Designing a minibinder against a DUF86 domain-containing protein

The site on this target, a DUF86 domain-containing protein from a Burkholderiales bacterium, posed a mixed chemical problem. Its helices displayed leucine, valine and methionine among glutamates, lysine and arginine, so a binder had to cover greasy surface while accommodating the charges beside it.

Target sequence: MSTAPVLLAASMQACAQRIAKLTQSIKNTRHLFPLTAATAATMTDDDEESLDALILRYSQCVSMIQDQVFRGIAYLEQEDISDKSNREKSLLMEKLGVIQSAEEIGTAAMLRNKFSHHYPDQSEARIARINLLAVECQIVLGAFDTITVYLHRKGFSWAS

Starting binder, 71 residues: MRDYDDMTPEELQREIARKRRELEAAAGDPEESFRVARIAMLALSTVEDFTEQQRADAAWVQSVFTRYMAQ

In silico complex, binder last:
Amino acid sequence: MSTAPVLLAASMQACAQRIAKLTQSIKNTRHLFPLTAATAATMTDDDEESLDALILRYSQCVSMIQDQVFRGIAYLEQEDISDKSNREKSLLMEKLGVIQSAEEIGTAAMLRNKFSHHYPDQSEARIARINLLAVECQIVLGAFDTITVYLHRKGFSWAS
Amino acid sequence: MRDYDDMTPEELQREIARKRRELEAAAGDPEESFRVARIAMLALSTVEDFTEQQRADAAWVQSVFTRYMAQ
Repeated sequence: MSTAPVLLAASMQACAQRIAKLTQSIKNTRHLFPLTAATAATMTDDDEESLDALILRYSQCVSMIQDQVFRGIAYLEQEDISDKSNREKSLLMEKLGVIQSAEEIGTAAMLRNKFSHHYPDQSEARIARINLLAVECQIVLGAFDTITVYLHRKGFSWAS
Repeated sequence: MRDYDDMTPEELQREIARKRRELEAAAGDPEESFRVARIAMLALSTVEDFTEQQRADAAWVQSVFTRYMAQ
């Protein structure tokens, strides 16, 4: 009885559900982008709530990809990652063809970290961060699609 | 790539200036331009206190980035 395929299937199923939630938040916030100082000043409370949900769901997807999906794939491919950093794991996934670019995942993770850190809320930096989020969301969706294609080509499947 | 959160304001200023030059050099290559613009935007998202030069660089980088957002 192998636990690695079962764990990866559960991780892919959970991650796919989070990706669907992220996709909903992308739709709900599309009207806000590109953000400007003028439009940021006039955001409604509902807009702010929708944006908060986008940030949270983005952060959850990035974390699940790095922490659960990459780990599950490494185990499936019999790669020892027990003492590897997130950067090293992403480079391995790129080498295997699981993702197209470790740099893309690294950039996405750095942006996630900026939403979890307490920074002074300066208008230029905040606007830059939020506008970058809109693009990084699409990169995360694309990365999940590439992961899905990789696993399907290997004959791996999960409940969707 | 070095984590921008570990940079001093002076180091970050130099990094933004470098990314602006890289973005200028990537003119005519949309894919490279967009990649560099995304990284420059990440650096801009870290700045706590913009100098006049950093505001000029930021305005230019953001104008390039938002053109790619529209696609």

All structures were predicted, and the binding outcomes were computed from their interfaces rather than measured. Each trial made one or more swaps in the baseline, the best binder so far. Residues numbered above 100 belong to the target, and the rest to the binder unless stated otherwise.

1. The first trial was D3->N/E31->A. Loop residue D3 grazed target M110, and E31 in helix 2 had no steady partner. Predicted binding after these swaps was stronger, and both entered the baseline. N3 still only grazed M110, and A31 found no partner, so the contacts did not explain the gain.

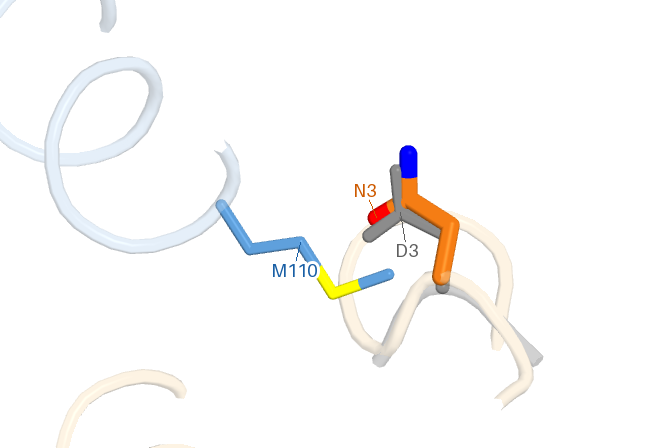
D3->N beside target M110, with the old side chain gray, the new one orange and the target residue blue. In every panel, a dashed line is a polar contact in that particular model; the text goes by what most predictions agree on, which may be fewer bonds.

2. In T46->D/F65->L, the helix 2 threonine had hydrogen-bonded to target K114, and the helix 3 phenylalanine had rested on N131, L132 and V135. The variant seemed, in the prediction, to bind more strongly than the baseline, and replaced it. D46 formed a salt bridge with K114, and L65 kept only V135. Binder Q62 reached N131, F34 reached I139, and M69 moved from target F33 and P34 to V135. The smaller leucine may have let helix 3 settle differently, but this trial alone could not divide the credit.

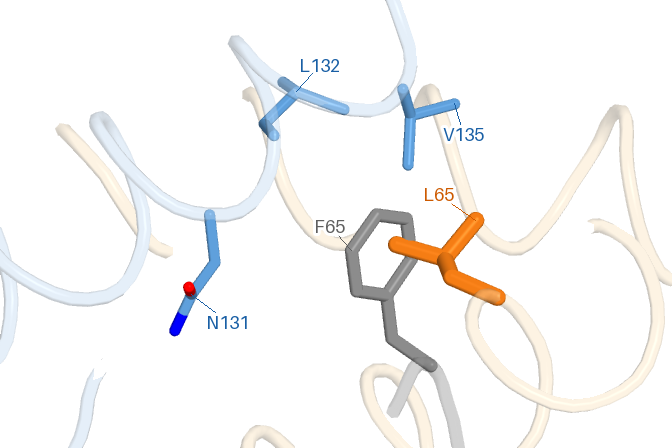
F65->L with target N131, L132 and V135.

3. S45->Q/L65->V changed a helix 2 serine that lay against target R129 and made a backbone hydrogen bond to it, along with the leucine on V135. So edited, the binder was expected to bind much less strongly. It could not be placed reliably on the target. Glutamine may have been too large, although valine, a poorer helix former than leucine, could also have contributed.

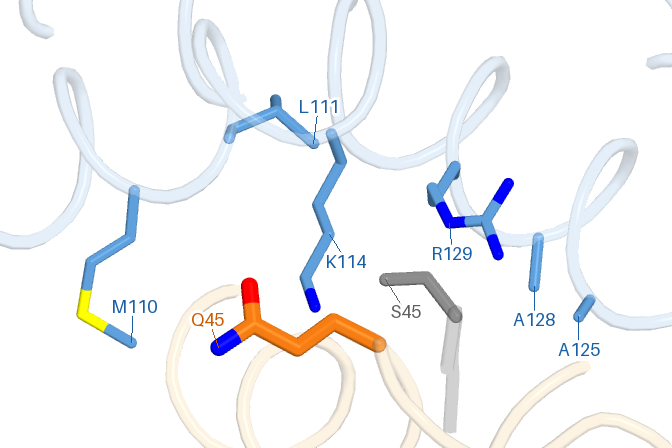
S45->Q with target residues including K114, A125, A128 and R129.

4. S45->N changed only the serine against R129. Introduced into the baseline, it was a large setback for predicted binding. No dependable bound arrangement emerged. Position 45 probably had little room for an amide, a reading that also fitted the glutamine variant.

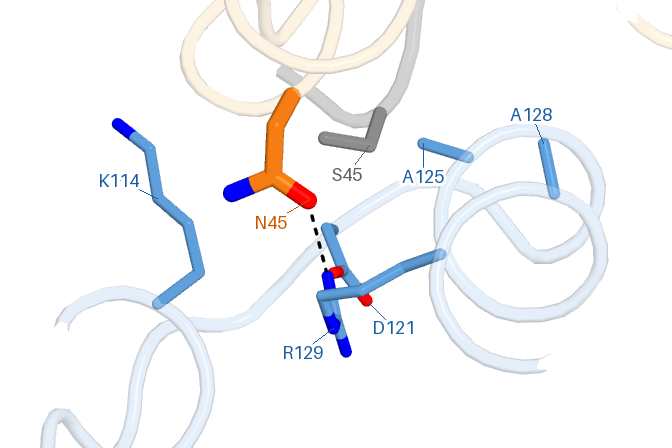
S45->N with target K114, D121, A125, A128 and R129.

5. D5->E/R38->T altered two charged residues. Loop residue D5 had paired with target K114. R38, in helix 2, had formed a salt bridge with E136, hydrogen-bonded to the E104 backbone and lain along T107, V135 and I139. The swaps greatly impaired modelled binding. The binder shifted, leaving E5 against M110 and T38 against T107 and L132. Both salt bridges were gone, a likely cost that could not be assigned to either swap alone.

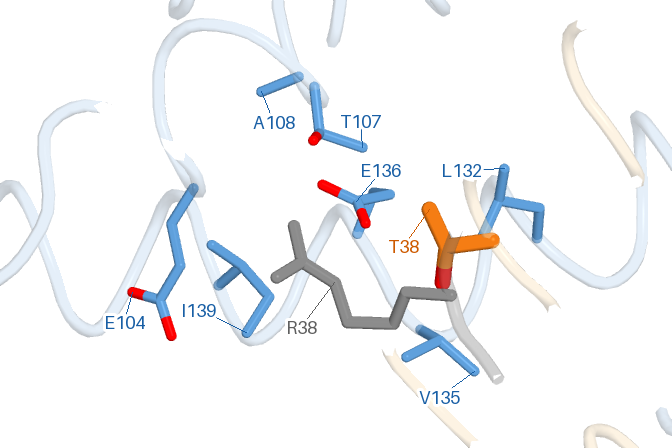
R38->T with target residues including E104, T107, L132 and E136.

6. M1->K/R38->F replaced the terminal methionine, which rested on target M110, and the arginine paired with E136. Computed binding afterward was much weaker, and the binder's placement was uncertain. Phenylalanine offered bulk without arginine's charge or hydrogen bonds, a plausible cause, though the lysine was not tested separately.

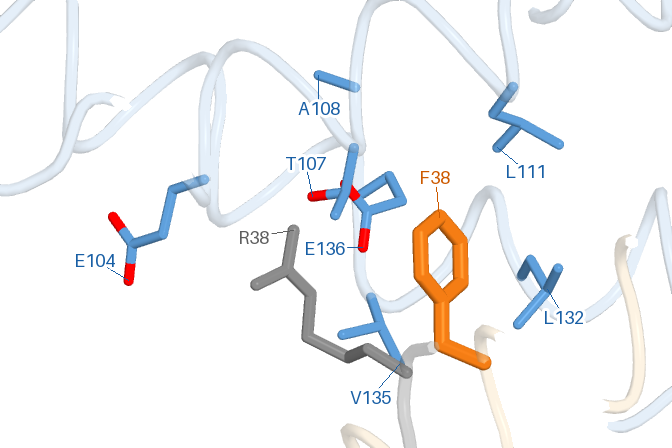
R38->F with target residues including T107, V135 and E136.

7. In D5->Y/L42->F, the aspartate had paired with K114, and the helix 2 leucine had nestled among target M110, L111, K114 and L132. The modelled variant appeared to bind less strongly than the baseline. F42 kept those neighbors and added T107, while Y5 leaned on K114 without a salt bridge. The lost charge pair or an awkward fit of the ring may have outweighed the added contact.

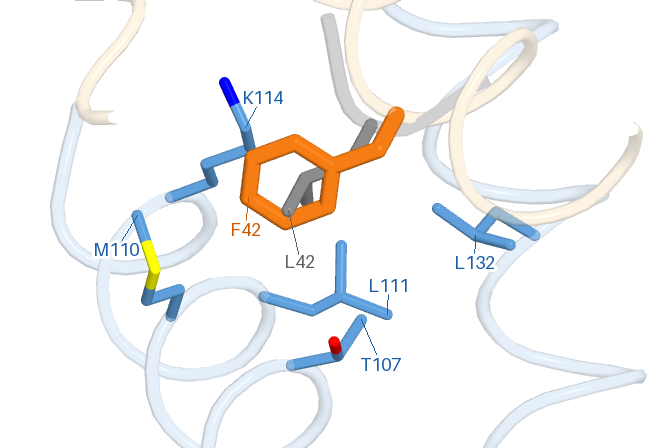
L42->F with target T107, M110, L111, K114 and L132.

8. R2->A/E48->D involved two loop residues, R2 brushing target M110 and E48 lacking a steady partner. With these swaps, the binder was expected to bind about as strongly, and the baseline stayed. A2 still brushed M110 and D48 remained free, suggesting that neither side chain contributed much.

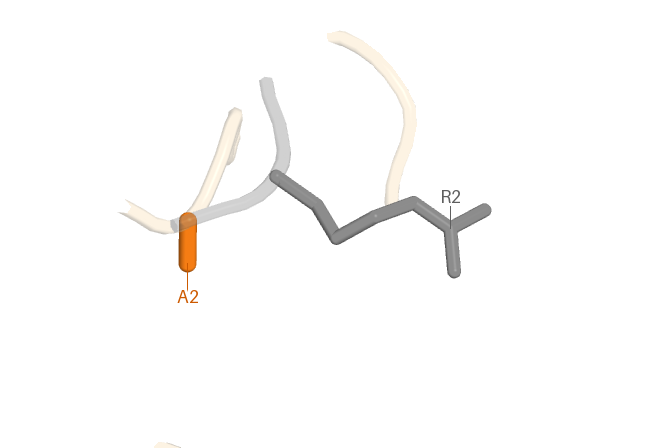
R2->A, with no target residue near enough to draw.

9. R38->I/L44->F changed the arginine paired with E136 and a helix 2 leucine that just reached target A125. The pair was a severe setback for predicted binding, and gave no trustworthy complex. Like threonine and phenylalanine, isoleucine could not supply arginine's salt bridge. That was a likely common cause, although every swap at 38 had come with a second change.

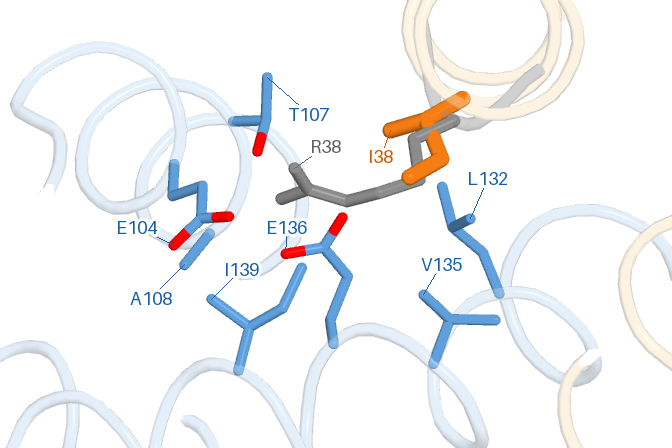
R38->I with target residues including E104, V135, E136 and I139.

10. D46->N/L65->E replaced the aspartate paired with K114 and the leucine on V135. Together the swaps sharply impaired computed binding. N46 hydrogen-bonded to K114 and E65 still met V135, but binder L42 lost K114 and M69 lost V135. Pressing a carboxylate against a nonpolar valine was probably costly, though the asparagine's share was unknown.

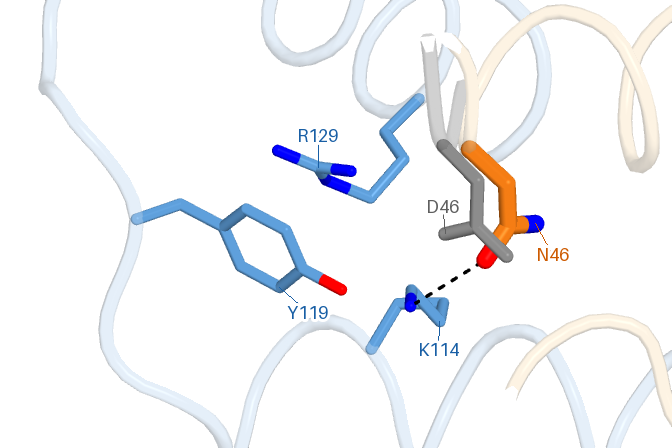
D46->N with target K114, Y119 and R129.

11. D5->V/R38->F put nonpolar residues in place of the partners of target K114 and E136. Predicted binding after this was far weaker. No reliable placement was found, consistent with a need for one or both salt bridges.

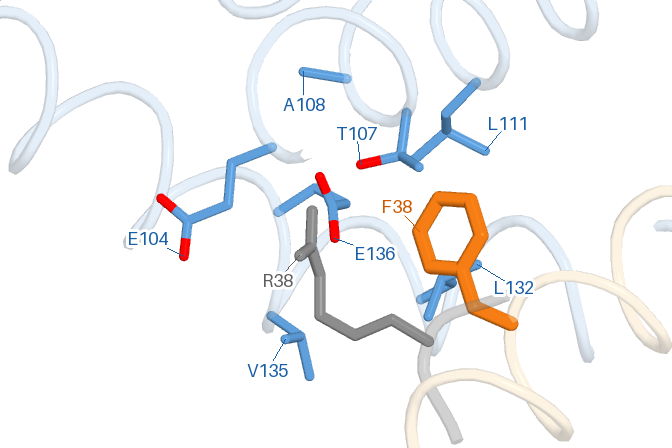
R38->F with target residues including E104, L111, L132 and E136.

12. R35->K/M41->L lay in helix 2, where R35 had formed a salt bridge with target E103 and M41 had covered A128 and L132. The variant seemed, by computation, to bind about as strongly as the baseline and was not kept. K35 touched E103 without the bridge, and L41 covered the same residues as methionine. Similar side chains apparently sufficed here.

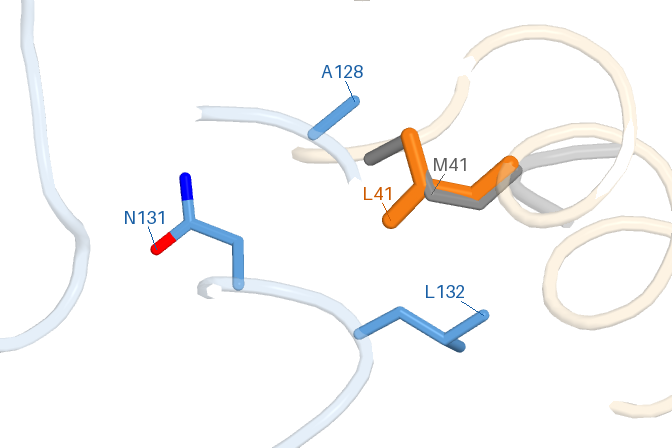
M41->L with target A128, N131 and L132.

13. E48->G removed a loop side chain with no lasting target contact. Edited this way, the binder was expected to bind about as well, and the baseline stood. G48 only skimmed S123 and A125, as might suit a peripheral position.

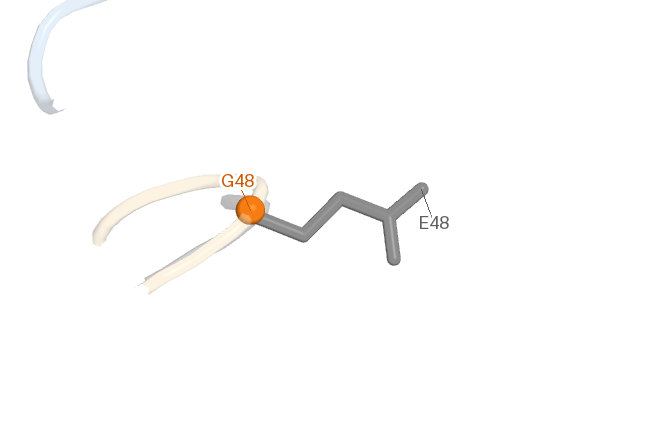
E48->G, with no target residue close enough to show.

14. L42->V shortened the side chain seated among M110, L111, K114 and L132. This single swap was a major setback for modelled binding, leaving no convincing complex. Valine probably fell short of the nonpolar patch, and its branching near the backbone may also have suited the helix poorly.

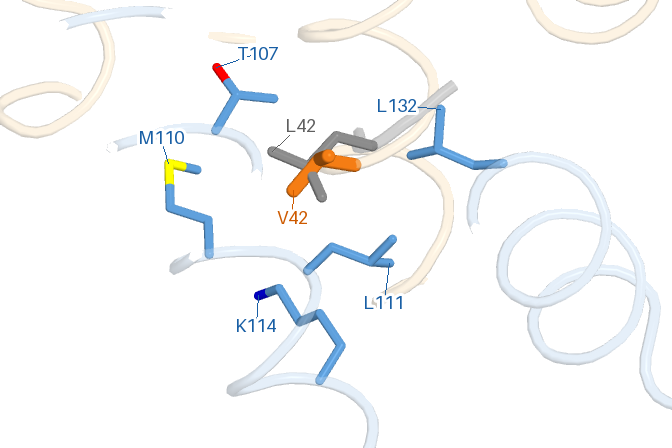
L42->V with target T107, M110, L111, K114 and L132.

15. D46->T restored the starting threonine in place of the aspartate bridged to K114. The swap improved predicted binding and was carried forward. T46 hydrogen-bonded to K114, while binder I39, L42 and S45 gained contact with E103, T107 and A128, respectively, and F34 lost I139. Closer seating of helix 2 may have been worth more than the salt bridge. This baseline differed from that after trial 1 only by F65->L, which pointed to leucine as the source of the gain in trial 2.

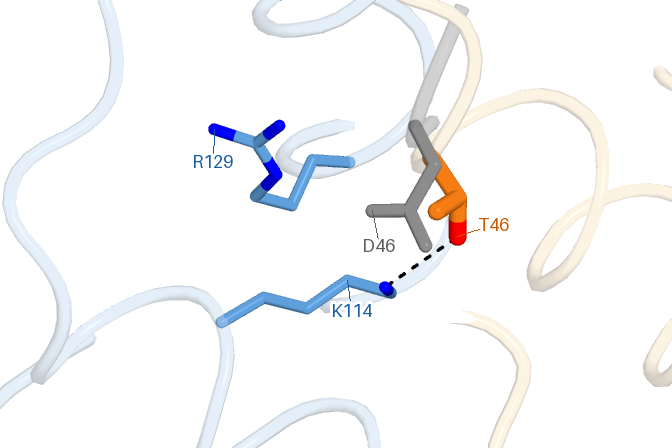
D46->T with target K114 and R129.

16. A31->E/E48->P changed a helix 2 alanine without a steady partner and a loop glutamate that now brushed target Q122. Computed binding afterward was about the same, and neither swap was kept. Contacts at both positions were unchanged. The tolerance of E31 hinted that D3->N had mattered more in trial 1, without proving it.

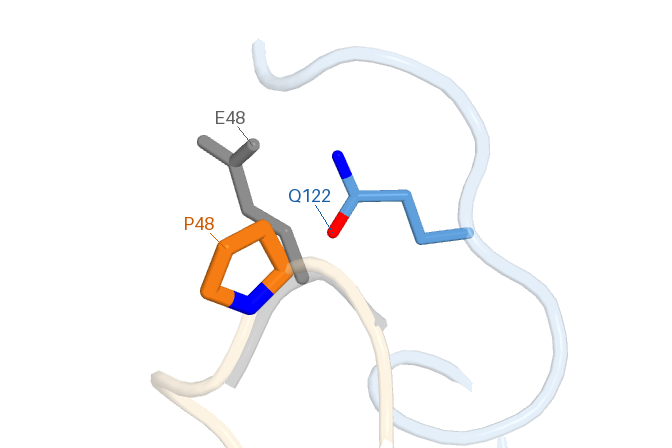
E48->P with target Q122.

17. In S45->P/R55->G, the serine had lain against A128 and R129, with a backbone hydrogen bond to the latter, and helix 3 residue R55 had formed a salt bridge with target E124. The variant appeared to bind far less strongly than the baseline in the prediction, and its position could not be established. Proline and glycine could each have destabilized a helix, and glycine also removed a charge, so either might have been responsible.

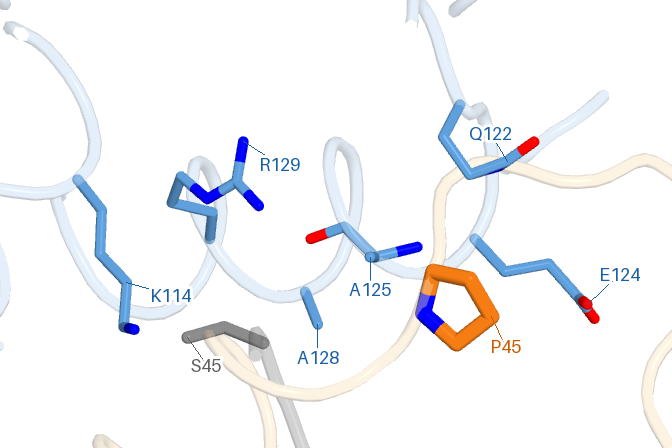
S45->P laid onto the earlier design's pose, with target residues including E124, A128 and R129.

The best design came from trial 15. It carried D3->N/E31->A/F65->L and was predicted to bind far more strongly than the start, with a confidently modelled interface.

Final sequence: MRNYDDMTPEELQREIARKRRELEAAAGDPAESFRVARIAMLALSTVEDFTEQQRADAAWVQSVLTRYMAQ

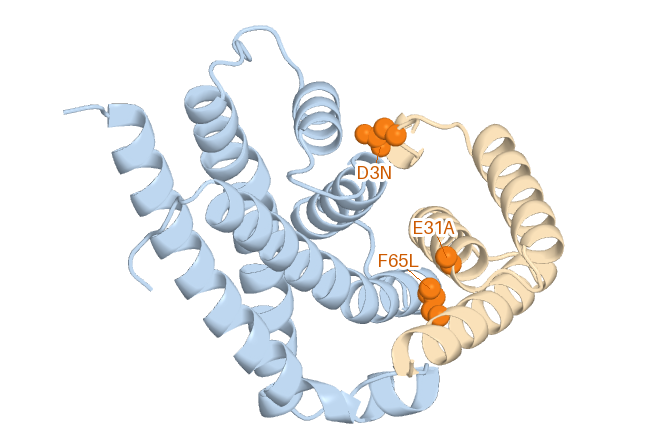
The whole final complex, with the target pale blue, the binder pale orange and side chains that differ from the start as orange spheres.

The predictions favored a binder whose helix 2 carried the interface: arginine at 38 to reach target E136, leucine at 42 to fit among M110, L111 and L132, a small serine at 45 against A128 and R129, and threonine rather than aspartate at 46 beside K114. Methionine or leucine served at 41. Outside that helix, they favored leucine at 65 over target V135 and, less certainly, aspartate at 5 paired with K114. Positions 2, 31 and 48 tolerated the changes tried. The clearest things to avoid were an amide at 45 and valine at 42. Paired swaps also argued against losing R38, placing a charge at 65, and putting proline or glycine into the contacting helices.